Q: The target is a cupin from Alphaproteobacteria: MALQHAKSGEVIHLGALAPERGAAGTAALVKSDRFEAIHLVVPAGSTIPPHHVAGYLTLHCLEGRVTLGPTNIALGAGDWVYLERGDQHSVQGIEDARLLLTILFDTPPTP

The starting minibinder is: GREELLAEVKRLHEELEKYGAGRLVELPSESEIRKWAEEMGMSEEEYLEEMIKWPRMLVEMKREEEERRRQ

Structure prediction before any mutation:
Amino acid sequence: MALQHAKSGEVIHLGALAPERGAAGTAALVKSDRFEAIHLVVPAGSTIPPHHVAGYLTLHCLEGRVTLGPTNIALGAGDWVYLERGDQHSVQGIEDARLLLTILFDTPPTP
Amino acid sequence: GREELLAEVKRLHEELEKYGAGRLVELPSESEIRKWAEEMGMSEEEYLEEMIKWPRMLVEMKREEEERRRQ
């Protein structure tokens, strides 16, 4: 089940998001003109190649373990990393993982 | 083929733009495709087959959001 976007001031308990809901794990939590936050589910063995985003991104590993390739940067629960535009990495699940992905836009939205 | 996959990536990006979500993924340039496929040890076609999975997931995520909003 896809999540309703959070309202301003609404507390989201990231540990209570239910990753066991199968294919409906990955969902946007917040969408705005300036950023989007996504609860990203990465099963063990899955690889997501990075794409260019219009801005910067952060990854906060909430549960599990991933690596960012090709540089082999490891993230476990509690780890956080920031990537600038042009710093692209794939995300490979080592253990079933959940991350908070935040994309910070550096261009205005298309009208 | 490679050209068909590139056209599909472009179509998916255009679809994301309809949801105001085009900034979640930018289209790679031809030189970026060549560079990254080489770095990953893949043909450009193989690279595009893997890369396309992310924008597809994003489109499905946005479609589900829109369907929920209309209910």
């Amino acid at each position: 089940m896809a999540l309703q976007h959070a309202k301003s001031g609404e507390v989201i308990h990231l540990g209570a998001l239910a990753p066991e809901r199968g294919a409906a794990g990955t969902a946007a939590l917040v969408k705005s003109d300036r950023f989007e936050a996504i609860h990203l589910v990465v099963p063990a063995g899955s690889t997501i190649p990075p794409h260019h985003v219009a801005g910067y991104l952060t990854l906060h590993c909430l549960e599990g373990r991933v690596t960012l390739g090709p540089t082999n940067i490891a993230l476990g629960a509690g780890d956080w990393v920031y990537l600038e535009r042009g710093d692209q990495h794939s995300v490979q699940g080592i253990e079933d993982a959940r991350l908070l992905l935040t994309i910070l836009f550096d261009t205005p939205p298309t009208p | 083929g490679r050209e068909e996959l590139l056209a599909e990536v472009k179509r998916l990006h255009e679809e994301l733009e309809k949801y105001g979500a085009g900034r979640l993924v930018e289209l790679p340039s031809e030189s970026e495709i060549r560079k990254w496929a080489e770095e990953m040890g893949m043909s450009e076609e193989e690279y595009l087959e893997e890369m396309i999975k992310w924008p597809r997931m994003l489109v499905e995520m946005k479609r589900e959001e829109e369907e929920r909003r209309r209910q």

How does it sit?

A: All structures and outcomes here are computed, not measured, with each change judged by how a model rates the predicted interface. The binder's loop lies along target H52 to A54, making backbone hydrogen bonds through R23 and E26. In its second helix, W36 rests on target H52 and Q88. In its third, W54 covers target L40, I48, H51 and L101, M61 lies against target T26 to A28 and I38, and K62 forms a salt bridge with target E36.

Q: What do R23H, W36Y and W54Y do together?

A: Predicted affinity is much higher. Binder H23 gives up arginine's hydrogen bonds to the target backbone at D33 and T107, but gains one to target E36 and keeps the backbone bond with A54. The smaller aromatics still pack, Y36 on target P50 and Q88, and Y54 on I48 and H51. No swap can be credited alone, and all three enter the parent sequence.

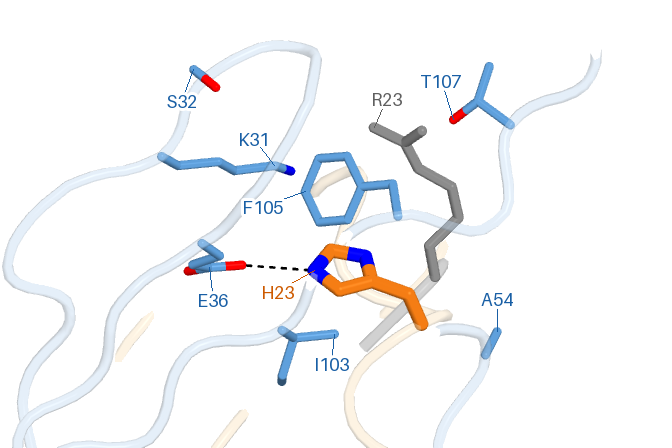
R23H near target E36, A54 and F105, with the old side chain gray, the new one orange and target residues blue. Dashes in these pictures mark polar contacts in a single prediction; some don't hold up in repeat predictions, and the text doesn't count them.

Q: And E65D with R68F, in the third helix?

A: The calculation disfavors them. Binder D65 still hydrogen-bonds to target H5, and F68 adds target L3 to arginine's contact with A2, so the contacts don't explain the decline.

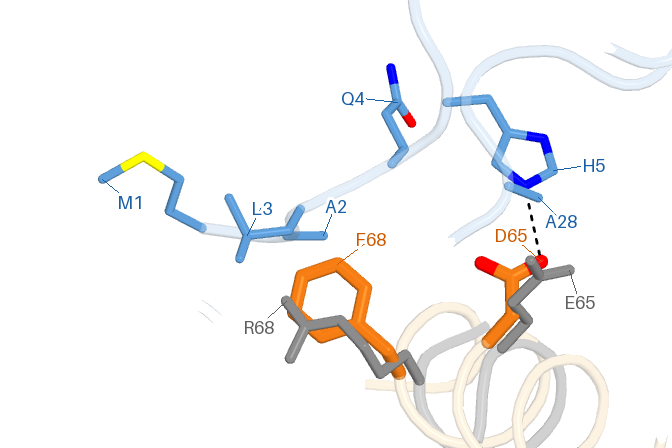
R68F and E65D beside target A2, L3 and H5.

Q: What about V25L and E26P in the loop?

A: Predicted binding is sharply reduced, and the mutant has no reliable placement. In the parent sequence, V25 touches target H51 and E26 pairs its backbone with H52. Proline lacks an amide hydrogen and may spoil that pairing, though leucine could also contribute.

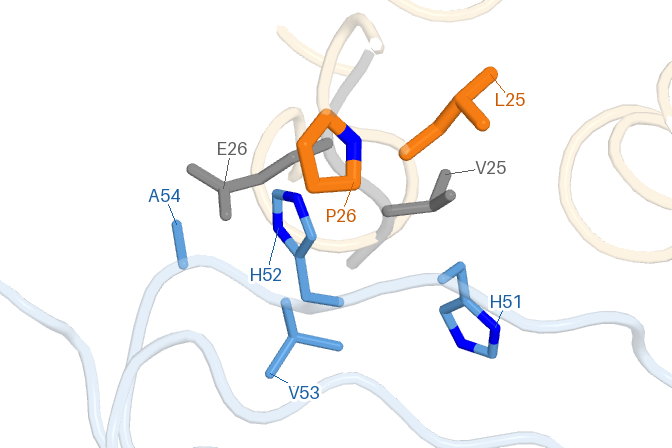
E26P and V25L overlaid on the parent's pose, near target H51 to A54.

Q: How do Y36K and E65H fare?

A: They are predicted to destabilize the complex greatly, leaving its arrangement uncertain. Lysine removes the ring lying on target P50 and Q88, while histidine replaces the glutamate bonded to target H5. Either could matter.

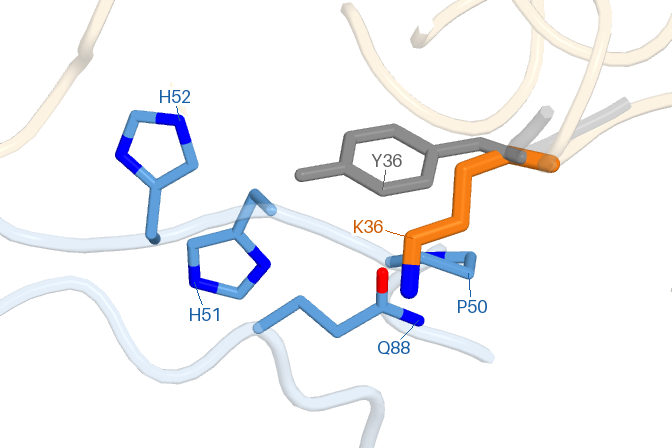
Y36K overlaid on the parent's pose, near target P50 and Q88.

Q: Suppose the swaps are E26S, E32Q and Y54E?

A: Predicted affinity is far lower, with no dependable pose. Binder E26 and E32 both hydrogen-bond to target H52 in the parent sequence. Changing them may compound the cost of putting a charge against greasy target I48, where Y54 sits.

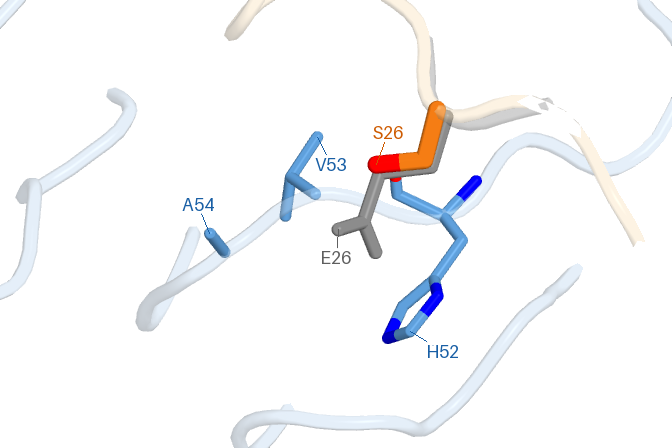
E26S beside target H52, V53 and A54.

Q: What of M51Y, Y54S and E64L?

A: This mutant is strongly disfavored, and the model cannot settle it on the target. Serine is too small to cover target I48 and H51 as Y54 does, and tyrosine may crowd M51's place against target P49. Binder E64 has no consistent contact to lose.

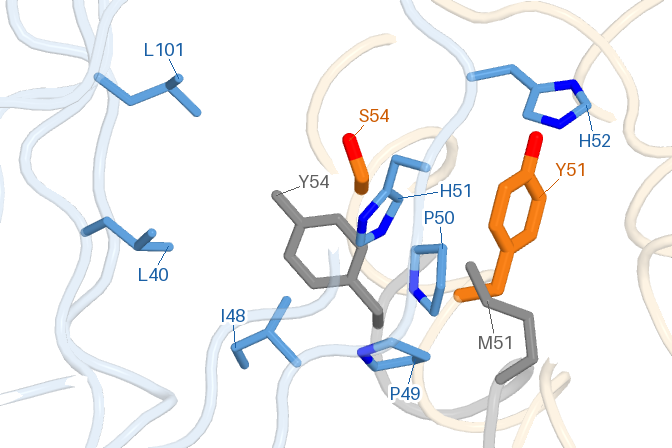
M51Y and Y54S near target I48, P49 and H51.

Q: And E26D paired with E65L?

A: Predicted binding is greatly reduced, and no trustworthy pose emerges. Aspartate shortens the side chain lying along target H52 to A54, and leucine cannot make E65's hydrogen bond to target H5. Their effects can't be separated.

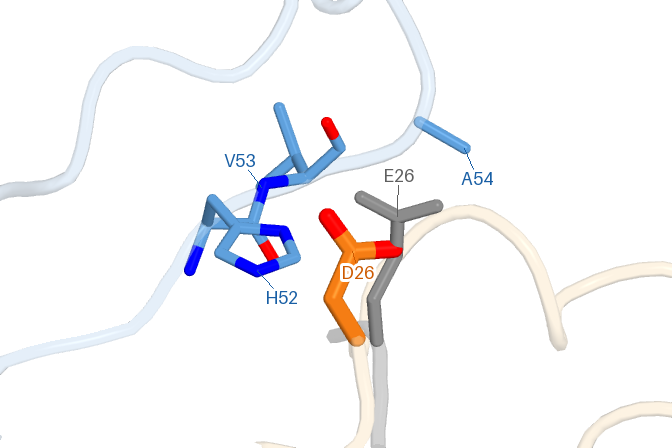
E26D overlaid on the parent's pose, beside target H52 to A54.

Q: What happens with K35R and E39R in the second helix?

A: A large destabilization is predicted, with the binder's position unresolved. Both original residues hydrogen-bond to target Q88. Two bulky, positive arginines a turn apart may repel each other and disturb those bonds.

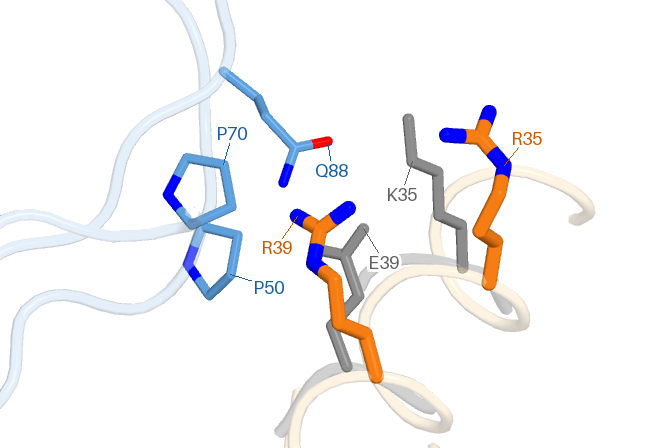
E39R and K35R overlaid on the parent's pose, near target P50, P70 and Q88.

Q: How about E26V and E39Q?

A: Predicted affinity is higher, and both join the parent sequence. Binder V26 loses a side-chain hydrogen bond to target H52 but keeps the backbone bond and the packing on H52 to A54. Valine favors an extended backbone, which may suit this pairing. Binder Q39 keeps the bond to target Q88 without a charge, and Y36 now also touches target H51. Either swap could be responsible.

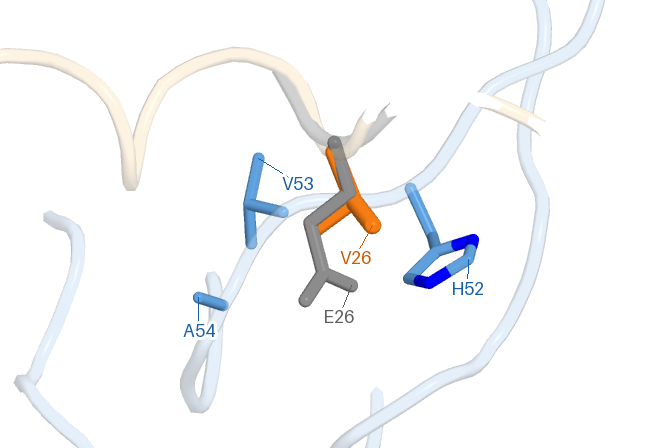
E26V against target H52, V53 and A54.

Q: What comes of L24I with E50P?

A: Predicted binding is reduced. Binder I24 adds target I103 to leucine's contact with I38, and P50 lies closer against target P49 than glutamate does. Proline may strain the third helix enough to outweigh the extra packing.

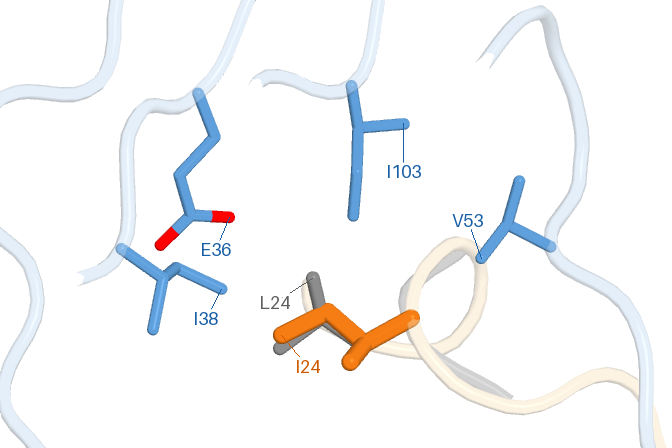
L24I near target I38 and I103.

Q: What if H23R and V26E restore two starting residues?

A: The reversal is disfavored. Binder R23 reaches the backbone of target T107 but loses histidine's hydrogen bonds to target E36 and A54, and its contact with I103. Binder E26 gains a bond to the backbone of target A54, apparently too little to compensate. This supports H23 and V26 as a pair.

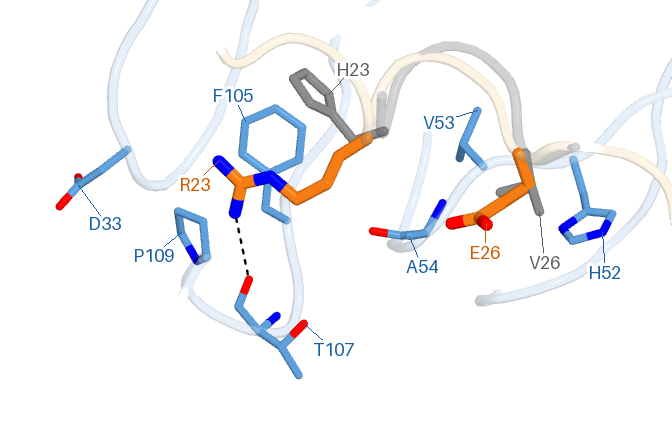
H23R and V26E near target H52 to A54, F105 and T107.

Q: And removing two hydroxyls, with Y36F and Y54F?

A: Predicted affinity is much lower. Binder F36 still rests on target P50, H51 and Q88, and F54 on I48 and H51. At least one hydroxyl seems to matter, but the contacts don't show why.

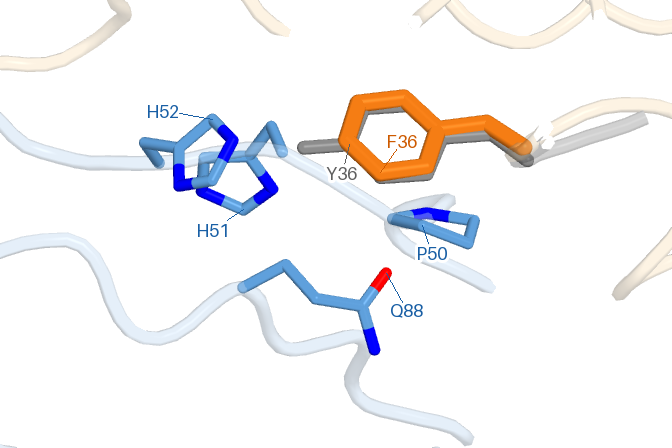
Y36F beside target P50, H51 and Q88.

Q: What do G20Q and M51I give?

A: They are predicted to destabilize the complex severely, and no clear pose remains. In the parent sequence, G20 bonds through its backbone to target K31, and M51 lies on target P49 and H51. Branched isoleucine may fit there less easily than flexible methionine.

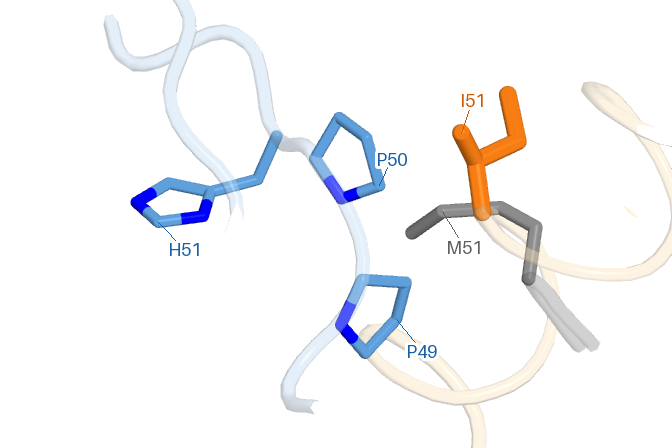
M51I near target P49, P50 and H51.

Q: And G20Q with E65Q?

A: Predicted binding is essentially unchanged, so the parent sequence stays. Binder Q20 keeps the backbone bond to target K31, while Q65 trades target H5 for hydrogen bonds to the backbone of L3 and A28. Since G20Q is tolerated here, M51I is the likelier cause of the previous drop.

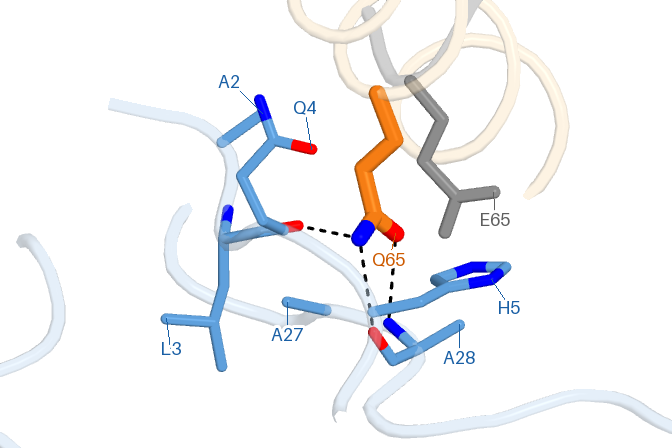
E65Q among target L3, H5, A27 and A28.

Q: What about L6V and P55L, in the first and third helices?

A: The calculation strongly favors them, and both are carried forward. Neither position touches the target consistently, before or after. Nearby, binder Y47 gains contact with target P50 and binder E50 with target P49, while M51 leaves target H51. Removing a proline may let the third helix seat better, though L6V's share is unknown.

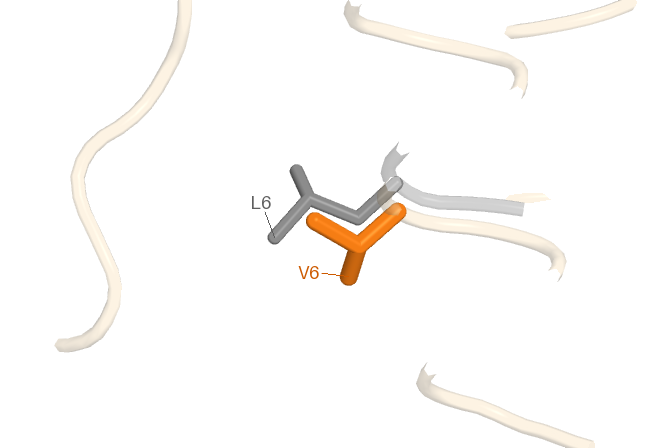
L6V, with no target residue close enough to draw.

Q: How does V26A do with E65Q?

A: Predicted affinity is lower. Binder A26 keeps its backbone bond with target H52 but no longer reaches V53 or A54, and H23 loses target I103. Binder Q65 shifts as it does in the earlier, neutral mutant, so the lost valine packing is the likelier cause.

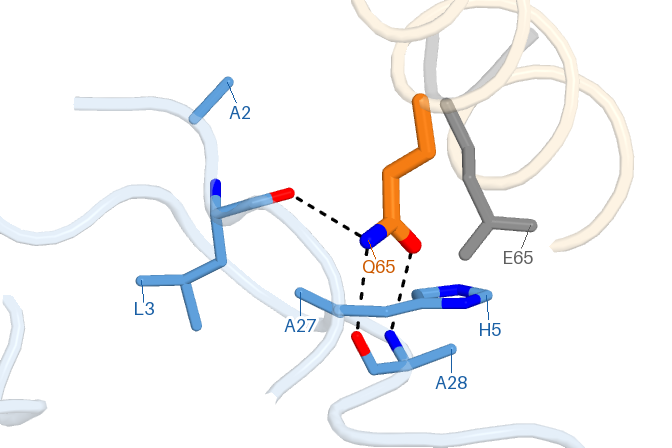
E65Q near target L3, H5, A27 and A28.

Q: And L24F, Y47E and K62P?

A: Predicted binding is drastically reduced, without a credible pose. Phenylalanine may crowd L24's spot on target I38. Glutamate removes the Y47 ring, which covers target P49 and P50 and bonds to P50's backbone. Proline ends K62's salt bridge with target E36 and may kink the helix. Any of these could suffice.

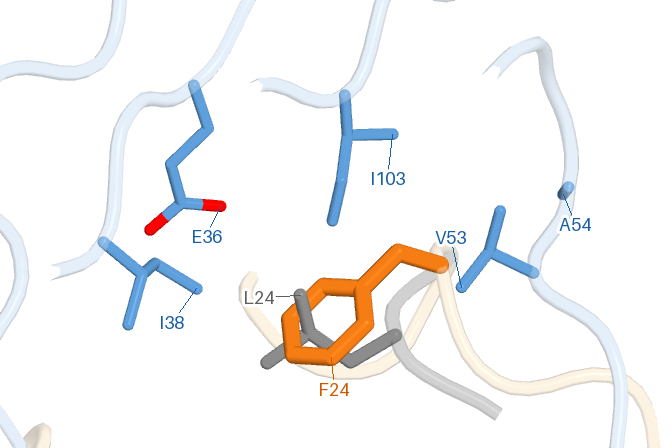
L24F overlaid on the parent's pose, near target E36, I38 and I103.

Q: Which design comes out best?

A: The one carrying L6V, R23H, E26V, W36Y, E39Q, W54Y and P55L, with a confidently modelled interface and much higher predicted affinity than the start.

Its sequence is: GREELVAEVKRLHEELEKYGAGHLVVLPSESEIRKYAEQMGMSEEEYLEEMIKYLRMLVEMKREEEERRRQ

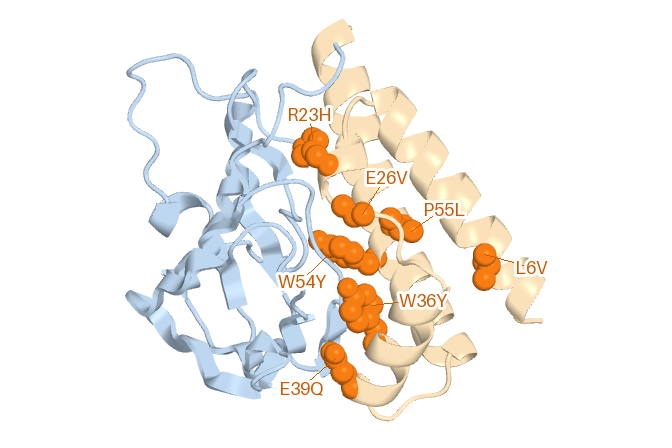
The final complex, target pale blue and binder pale orange, with side chains that differ from the start as orange spheres.

Q: So what does this target want from a binder?

A: The predictions favor a loop that pairs its backbone with target H52 and A54, with histidine at binder position 23 bonding to target E36 and valine at 26 for packing. Around target I48 to H51, they favor tyrosines at binder positions 36, 47 and 54 and methionine at 51, with glutamine at 39 bonding to target Q88. The best design also keeps M61 against target T26, A27 and I38, K62 paired with target E36, and a hydrogen-bonding residue at 65, where glutamate or glutamine seems to serve.

The predictions argue against prolines in the third helix or at 26, very small side chains at 26 or 54, charges replacing the tyrosines, and phenylalanine at both 36 and 54. Because the swaps come in groups, these preferences are firmer for combinations than for single residues.